# Editing a helical minibinder against a tail completion protein

The starting design was a 64-residue minibinder that laid two helices against a tail completion protein.

Target sequence: MPRLNIQGDVRRRLQEHFKSFTVAVSVPEKRKFPLVVVRRTGGAQEEGLDRATLTVLVWDTTEQKAYDAAAAVSDAIALLPFYAGYAKVKETSFYSDFDTSTKSPRYHISFNVWTYLPKEN

Starting binder: SKEVARLRRKIAEEEQKIVKMRQLIKAREADPNGSKATLELMRPIYKQLLATLADYKRRLAAAQ

Folding the sequences together gives this model.
């Protein structure tokens, strides 16, 4: 069984929960807010585990709304270890990251996410 | 057997997750300012944990 595509799996789970959000793996041409982009930006395999760096960007129309959306997304990602395949999640940063190119409030959240690699039997 | 041992480990792990999630839900329900959105996420997860445990227990019974 191949390693879990953490970027795609987290996108899908967040979209299922946040039905009114747009959750994607790259910035879409049309930006409907709240907008969440989920990307694997690093990590490496460690014995039996895939340790991924996961970057999550959250936009909304006001700073307060972007903060609230980002906090809700952070809470949801913190629950990933309750799903099969996820061993651990640790948030490593959470900060305001205003998008000057579109003049939009945005939050940047980073995580380390550990998932189990399939074992050879 | 290896399958029986594996299933027993999975059952123990799932039971630990269930205890932890129950505690988290109880804490959020008791907080008058607690997030309703987070509870709405936790409850389906809790139901899935119970279903997974039941499935593992059925498989264990069949393997013995």
């Amino acid at each position: 069984m191949p390693r879990l595509n953490i970027q795609g799996d987290v996108r899908r789970r967040l979209q299922e929960h946040f039905k009114s959000f747009t959750v994607a793996v790259s910035v879409p041409e049309k930006r409907k807010f709240p907008l969440v982009v989920v990307r694997r930006t690093g990590g490496a395999q460690e014995e039996g585990l895939d340790r991924a760096t996961l970057t999550v960007l959250v936009w909304d129309t006001t700073e307060q709304k972007a903060y609230d959306a980002a906090a809700a997304v952070s809470d949801a990602i913190a629950l990933l270890p309750f799903y099969a395949g996820y061993a651990k999640v640790k948030e490593t940063s959470f900060y305001s990251d205003f998008d000057t190119s579109t003049k939009s409030p945005r939050y940047h959240i980073s995580f380390n996410v550990w998932t189990y690699l399939p074992k050879e039997n | 057997s290896k399958e029986v041992a594996r299933l027993r480990r999975k059952i123990a792990e799932e039971e630990q997750k269930i205890v932890k999630m129950r505690q988290l839900i109880k804490a959020r329900e008791a907080d008058p300012n607690g997030s309703k959105a987070t509870l709405e996420l936790m409850r389906p997860i809790y139901k899935q944990l119970l279903a997974t445990l039941a499935d593992y227990k059925r498989r264990l019974a069949a393997a013995q």

From the binder's first helix, Lys17, Lys20, Met21 and Leu24 gathered around target Phe82. On its second helix, Leu41 rested against target His17, Ala76 and Leu79, and Met42 also met Leu79. Farther along, binder Ile45 lay across target Leu79, Phe82 and Tyr83, while binder Leu49 reached Phe82.

All structures and binding changes described here are model predictions, and experiments might show something different. Each mutant was built from, and compared with, the best design so far, called the incumbent.

## T38H+I45M

With T38H+I45M, computed binding went down. Both edits lay on the second helix. Binder Thr38 had only grazed target Asp75, whereas histidine pressed against Asp75 and Leu79. Met45 kept the partners of the isoleucine it replaced, and binder Arg28 gained a salt bridge to target Asp75. The added contacts did not explain the decline, although a flexible methionine may have cost more to hold in place. The starting design remained the incumbent.

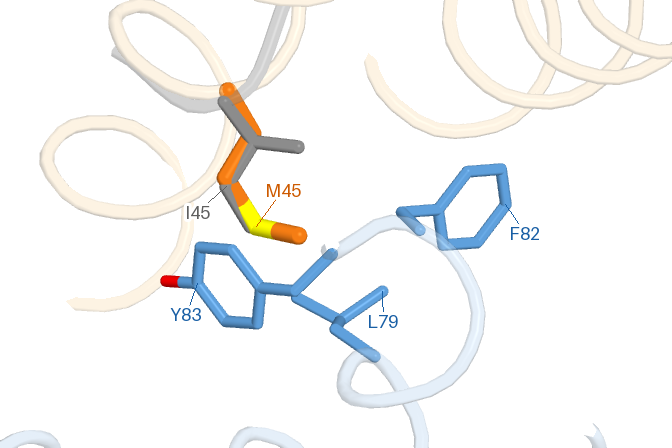
The I45M edit, with the old side chain in gray, the new one in orange, and target Leu79, Phe82 and Tyr83 in blue. These views use one predicted model apiece and draw its polar contacts as dashes; the text follows the consensus of the predictions, so the two can differ.

## L41N+M42Q

L41N+M42Q sent computed binding sharply down. Binder Leu41 and Met42 had both covered target Leu79, with Leu41 also reaching His17 and Ala76. The mutant could not be placed reliably on the target, so its contacts were unknown. Amides give up favorable interactions with water when buried, which probably made them poor replacements on this largely nonpolar patch.

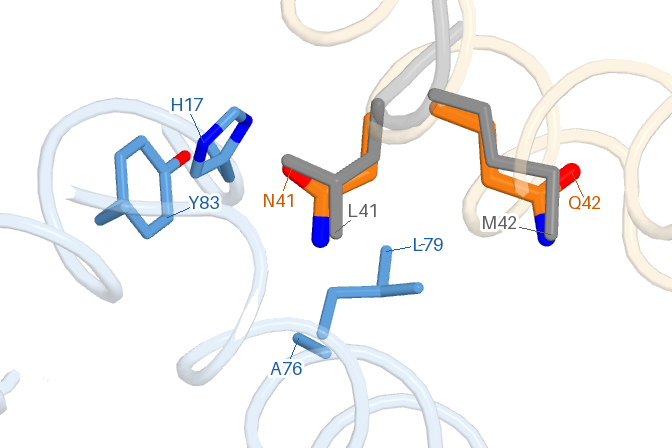
L41N+M42Q beside target His17, Ala76, Leu79 and Tyr83.

## E40T

Computed binding went up with E40T, and this mutant became the incumbent. On the second helix, glutamate and threonine alike only brushed target His17. The visible change came elsewhere, as binder Arg28 formed a salt bridge with target Asp75. Removing a negative charge may have eased the approach to that acidic residue, but any such effect was indirect.

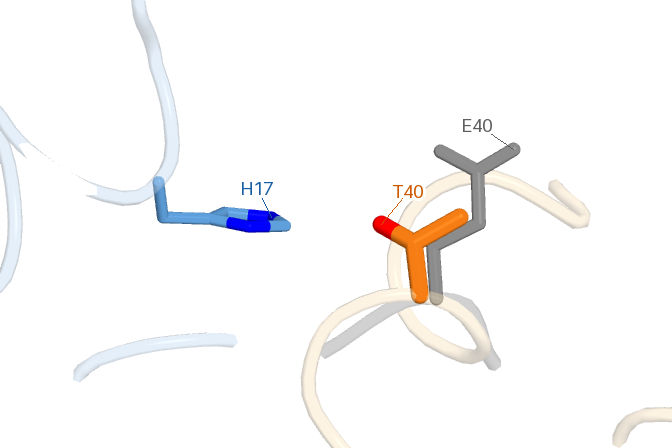
E40T shown with target His17.

## E13M+K17R

The first-helix pair E13M+K17R lowered computed binding. Binder Glu13 had lacked a stable partner, and methionine made only glancing contact with target Tyr116. Binder Lys17 had lain against target Phe82, whereas arginine merely skimmed Pro81, Phe82 and Tyr86. The carbon chain of lysine can cover an aromatic ring, so looser packing there was a plausible cause.

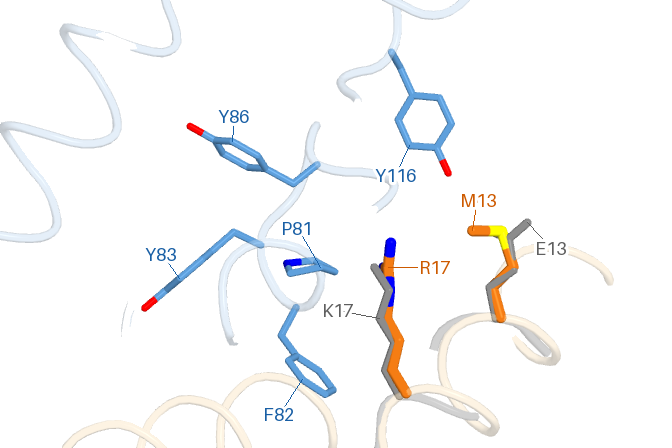
E13M+K17R among target Pro81, Phe82, Tyr83, Tyr86 and Tyr116.

## Q48E

Q48E brought computed binding down. Binder Gln48, on the second helix, had made no lasting contact, and glutamate came just within reach of target Tyr83. Binder Leu49 settled against target Phe82, but the salt bridge from binder Arg28 to target Asp75 disappeared. One reading is that extra negative charge suited this part of the binder poorly.

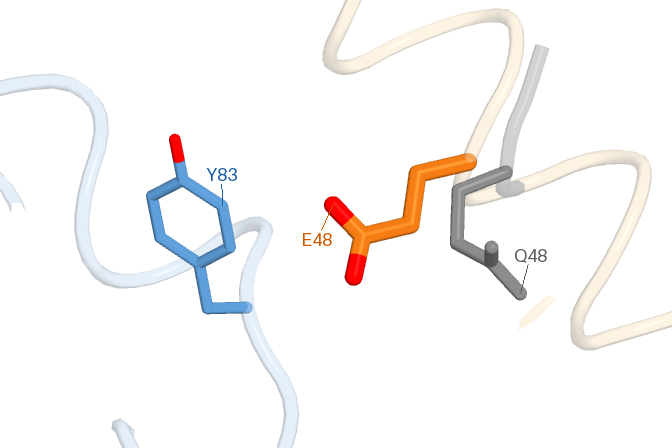
Q48E next to target Tyr83.

## K20I+R28K

After K20I+R28K, computed binding fell. Binder Ile20 leaned on target Phe82 as lysine had, and the backbone of binder Ala37 gained a hydrogen bond to target His17. Lys28, however, did not keep the arginine's salt bridge to target Asp75. Lysine carries the same charge but has less reach and fewer hydrogen-bond donors, which may have mattered, though neither edit was tested alone.

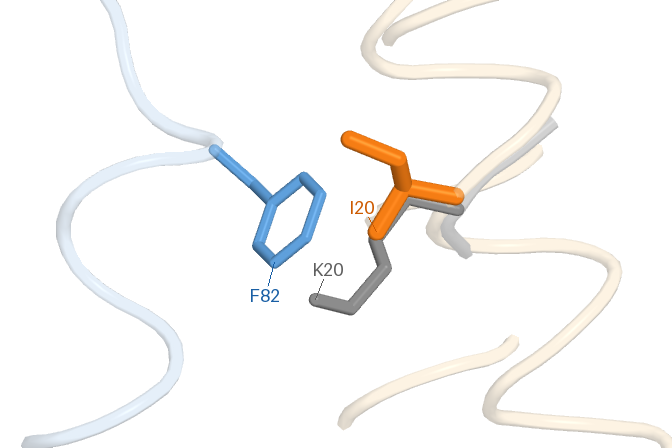
K20I alongside target Phe82.

## K20G+P44K

K20G+P44K raised computed binding, and both edits joined E40T in the incumbent. Glycine left binder position 20 with only faint contact to target Phe82, and position 44 had no steady partner before or after, so the contacts did not account for the gain. Proline lacks the backbone hydrogen that helical bonding uses, and replacing it may have steadied the second helix.

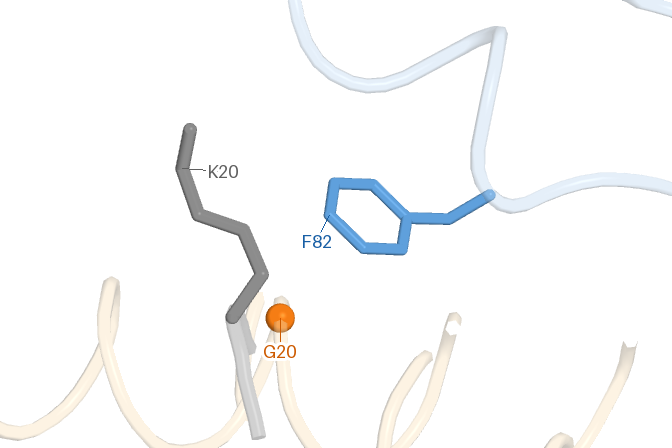
K20G shown with target Phe82.

## G20K+R28N

Computed binding held about level with G20K+R28N, and the incumbent stayed. The restored binder Lys20 again lay against target Phe82, while Asn28 gave up the salt bridge to target Asp75. The two changes may have offset each other, or both may have been minor. Either way, the bridge was dispensable in this combination.

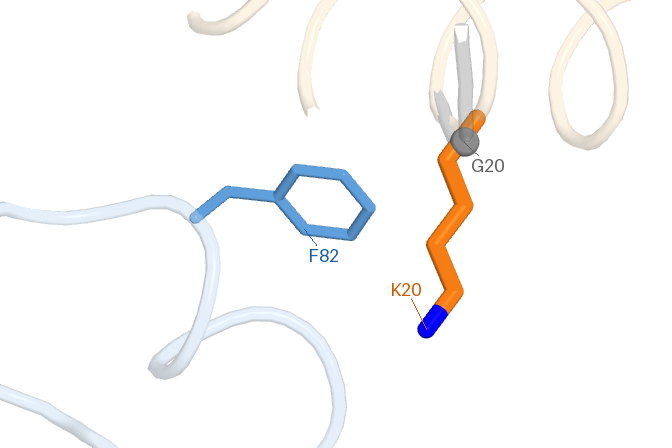
G20K beside target Phe82.

## L24K

L24K left computed binding essentially unchanged and was not kept. Both leucine and lysine at this first-helix position rested on target Phe82. The methylene groups of lysine presumably supplied enough nonpolar surface while its charged tip stayed in water.

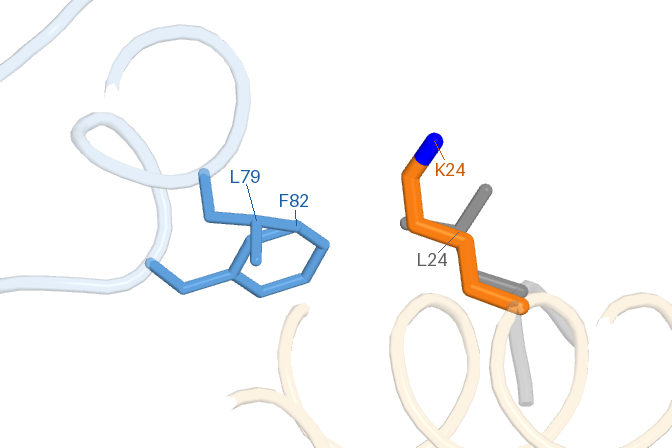
L24K with target Leu79 and Phe82.

## M21F+I45E

A steep drop in computed binding followed M21F+I45E. In the incumbent, binder Met21 had contacted target Phe82, and binder Ile45 had covered target Leu79 and Tyr83. No trustworthy arrangement of the mutant complex emerged. Burying a carboxylate on a hydrophobic surface is costly, and a rigid ring at position 21 could have crowded Phe82, so either edit might have been responsible.

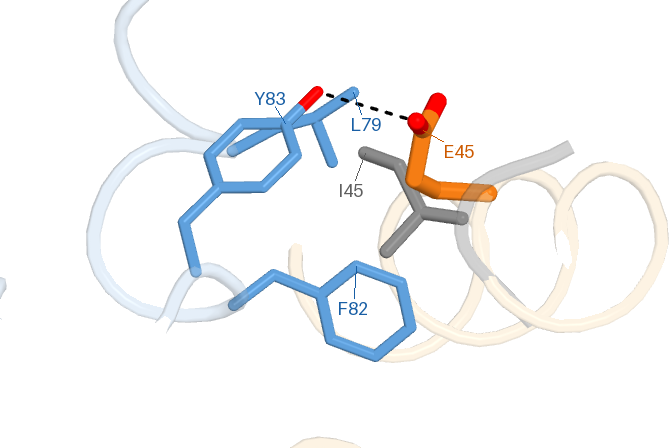
I45E shown with target Leu79, Phe82 and Tyr83.

## S35T+L49I

S35T+L49I made little difference to computed binding, and neither edit was carried forward. In the binder's loop, Thr35 lost the slight contact that serine had made with target Asp75. On the second helix, Ile49 sat more firmly on target Phe82 than leucine had. Closer packing thus brought no net predicted benefit in this pair.

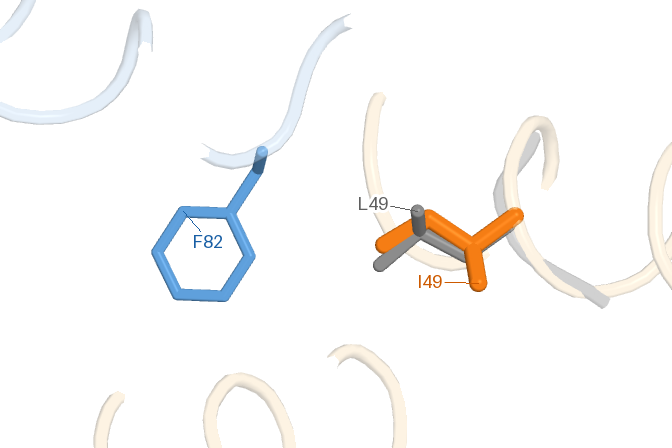
L49I next to target Phe82.

## R28F+L49V

Computed binding went far down with R28F+L49V. Binder Phe28 could not form the salt bridge to target Asp75 and found no other partner, while Val49 touched target Phe82 as lightly as leucine had. Since the Asn28 mutant had lost the same bridge without a net penalty, that loss seemed an incomplete explanation. A bulky ring at position 28, or valine's weak preference for helices, may have contributed.

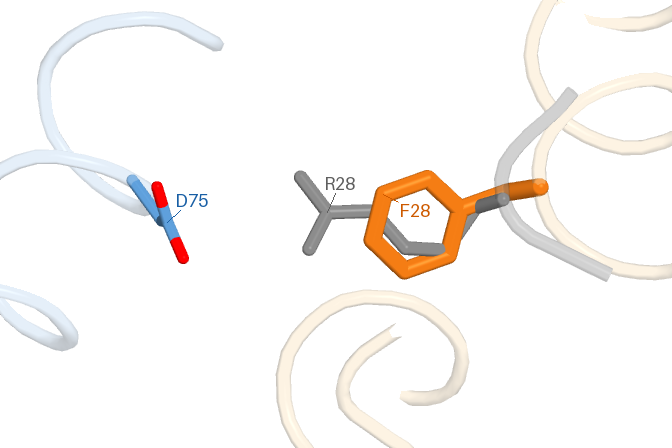
R28F alongside target Asp75.

## A37S+L49N

With A37S+L49N, computed binding went up, giving a new incumbent. Binder Ala37 had scarcely met target His17, but serine hydrogen-bonded to it through both backbone and side chain. Binder Asn49 replaced a weak leucine contact with a hydrogen bond to the backbone of target Phe82. Binder Lys17 also gained one to the backbone of target Tyr83. Small polar groups appeared to suit the two ends of the hydrophobic patch, although their separate contributions were unknown.

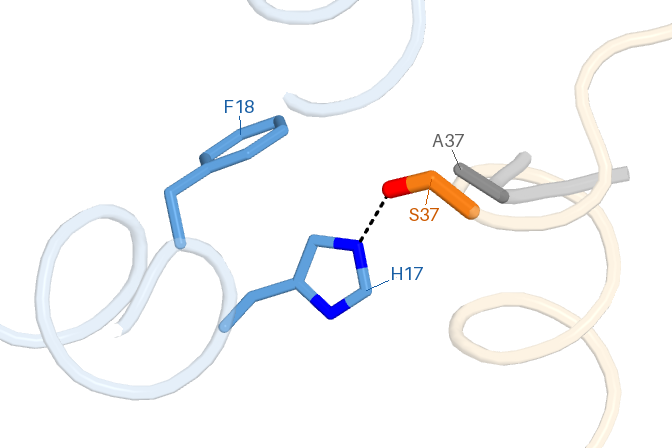
A37S beside target His17 and Phe18.

## K17R+M42R

K17R+M42R drove computed binding down by a large margin. Binder Arg17 stayed on target Phe82, but its hydrogen bond moved from the backbone of Tyr83 to that of Pro81. Binder Arg42 still met target Leu79, while the bridge from binder Arg28 to target Asp75 broke. A charged group beside Leu79 may have been hard to accommodate, though K17R had also appeared in an earlier unfavorable pair.

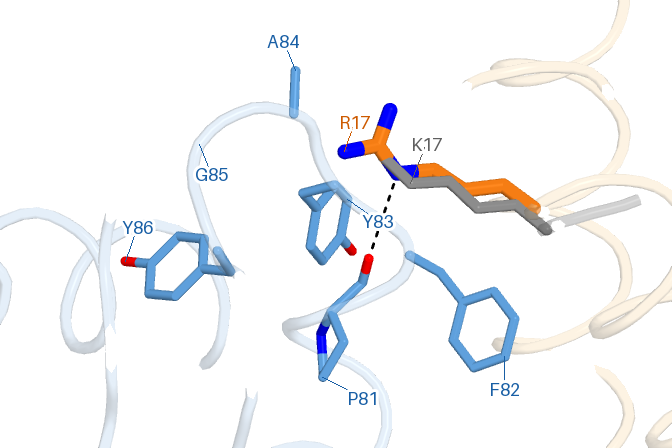
K17R with the target stretch from Pro81 through Tyr86.

## M21V+L41V

Under M21V+L41V, computed binding fell steeply. Binder Val21 still reached target Phe82, but Val41 kept only target His17, losing Ala76 and Leu79. Binder Ser37 lost its hydrogen bonds to His17, and binder Thr38 switched its hydrogen bond from target Asp75 to His17. Valine was probably too short to span the surface that Leu41 had covered, although shortening position 21 could also have hurt.

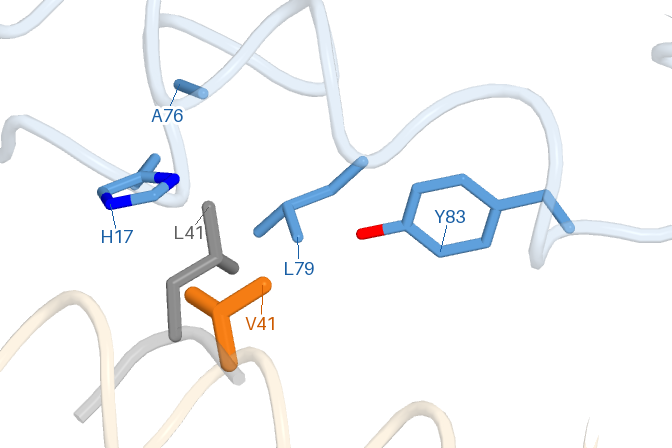
L41V among target His17, Ala76, Leu79 and Tyr83.

## Y56L

Computed binding stayed much the same with Y56L, so the incumbent stood. Neither tyrosine nor leucine at this site, late in the binder's second helix, engaged the target, consistent with a position outside the interface.

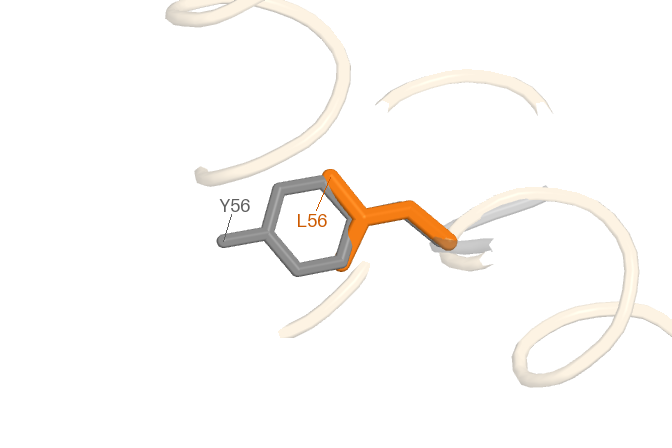
Y56L, with no target residue near enough to be drawn.

## E13M

E13M by itself had no clear effect on computed binding and was not adopted. Binder Met13 lay against target Tyr116, where glutamate had made no steady contact, yet the added packing brought no evident gain. This hinted that K17R had been the costly half of E13M+K17R, although the incumbent had changed since then.

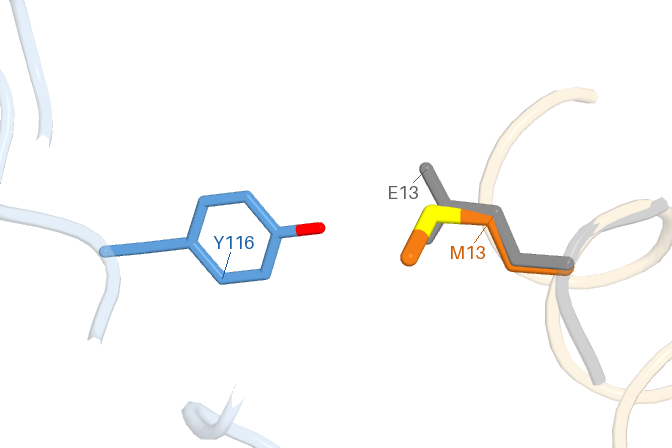
E13M next to target Tyr116.

## The final design: K20G+A37S+E40T+P44K+L49N

The best design was the incumbent established by A37S+L49N, which also carried E40T and K20G+P44K. Its computed binding was far above that of the start, and its interface was predicted with confidence.

Final binder: SKEVARLRRKIAEEEQKIVGMRQLIKAREADPNGSKSTLTLMRKIYKQNLATLADYKRRLAAAQ

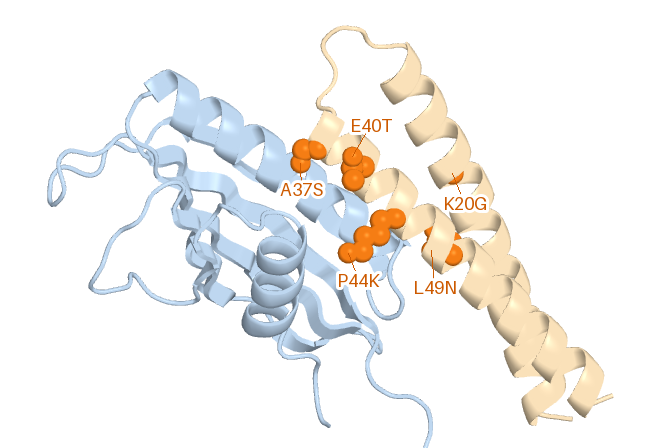
The whole final complex, with the target in pale blue, the binder in pale orange and the side chains that differ from the start as orange spheres.

## What this target wants from a binder

The predictions favored a nonpolar center over target Ala76, Leu79, Phe82 and Tyr83, supplied by binder Leu41, Met42 and Ile45. Binder Lys17, Met21 and Leu24 completed the cover of Phe82 with their aliphatic chains. Lysine also served at position 24, and position 20 could do without a side chain.

Around that center, the predictions favored polar partners: binder Ser37 for target His17, binder Arg28 and Thr38 for target Asp75, and binder Asn49 and Lys17 for the target backbone at Phe82 and Tyr83. The Arg28 salt bridge accompanied every improvement but was not always required. Threonine was preferred to glutamate at binder position 40, and lysine replaced proline at 44 in a favorable pair.

The changes to avoid were glutamate at binder position 48 and, on the evidence of paired edits, arginine at 17, phenylalanine at 28, and polar or charged side chains at 41, 42 or 45. Shortening Leu41 or replacing Met21 likewise came with large losses in predicted binding.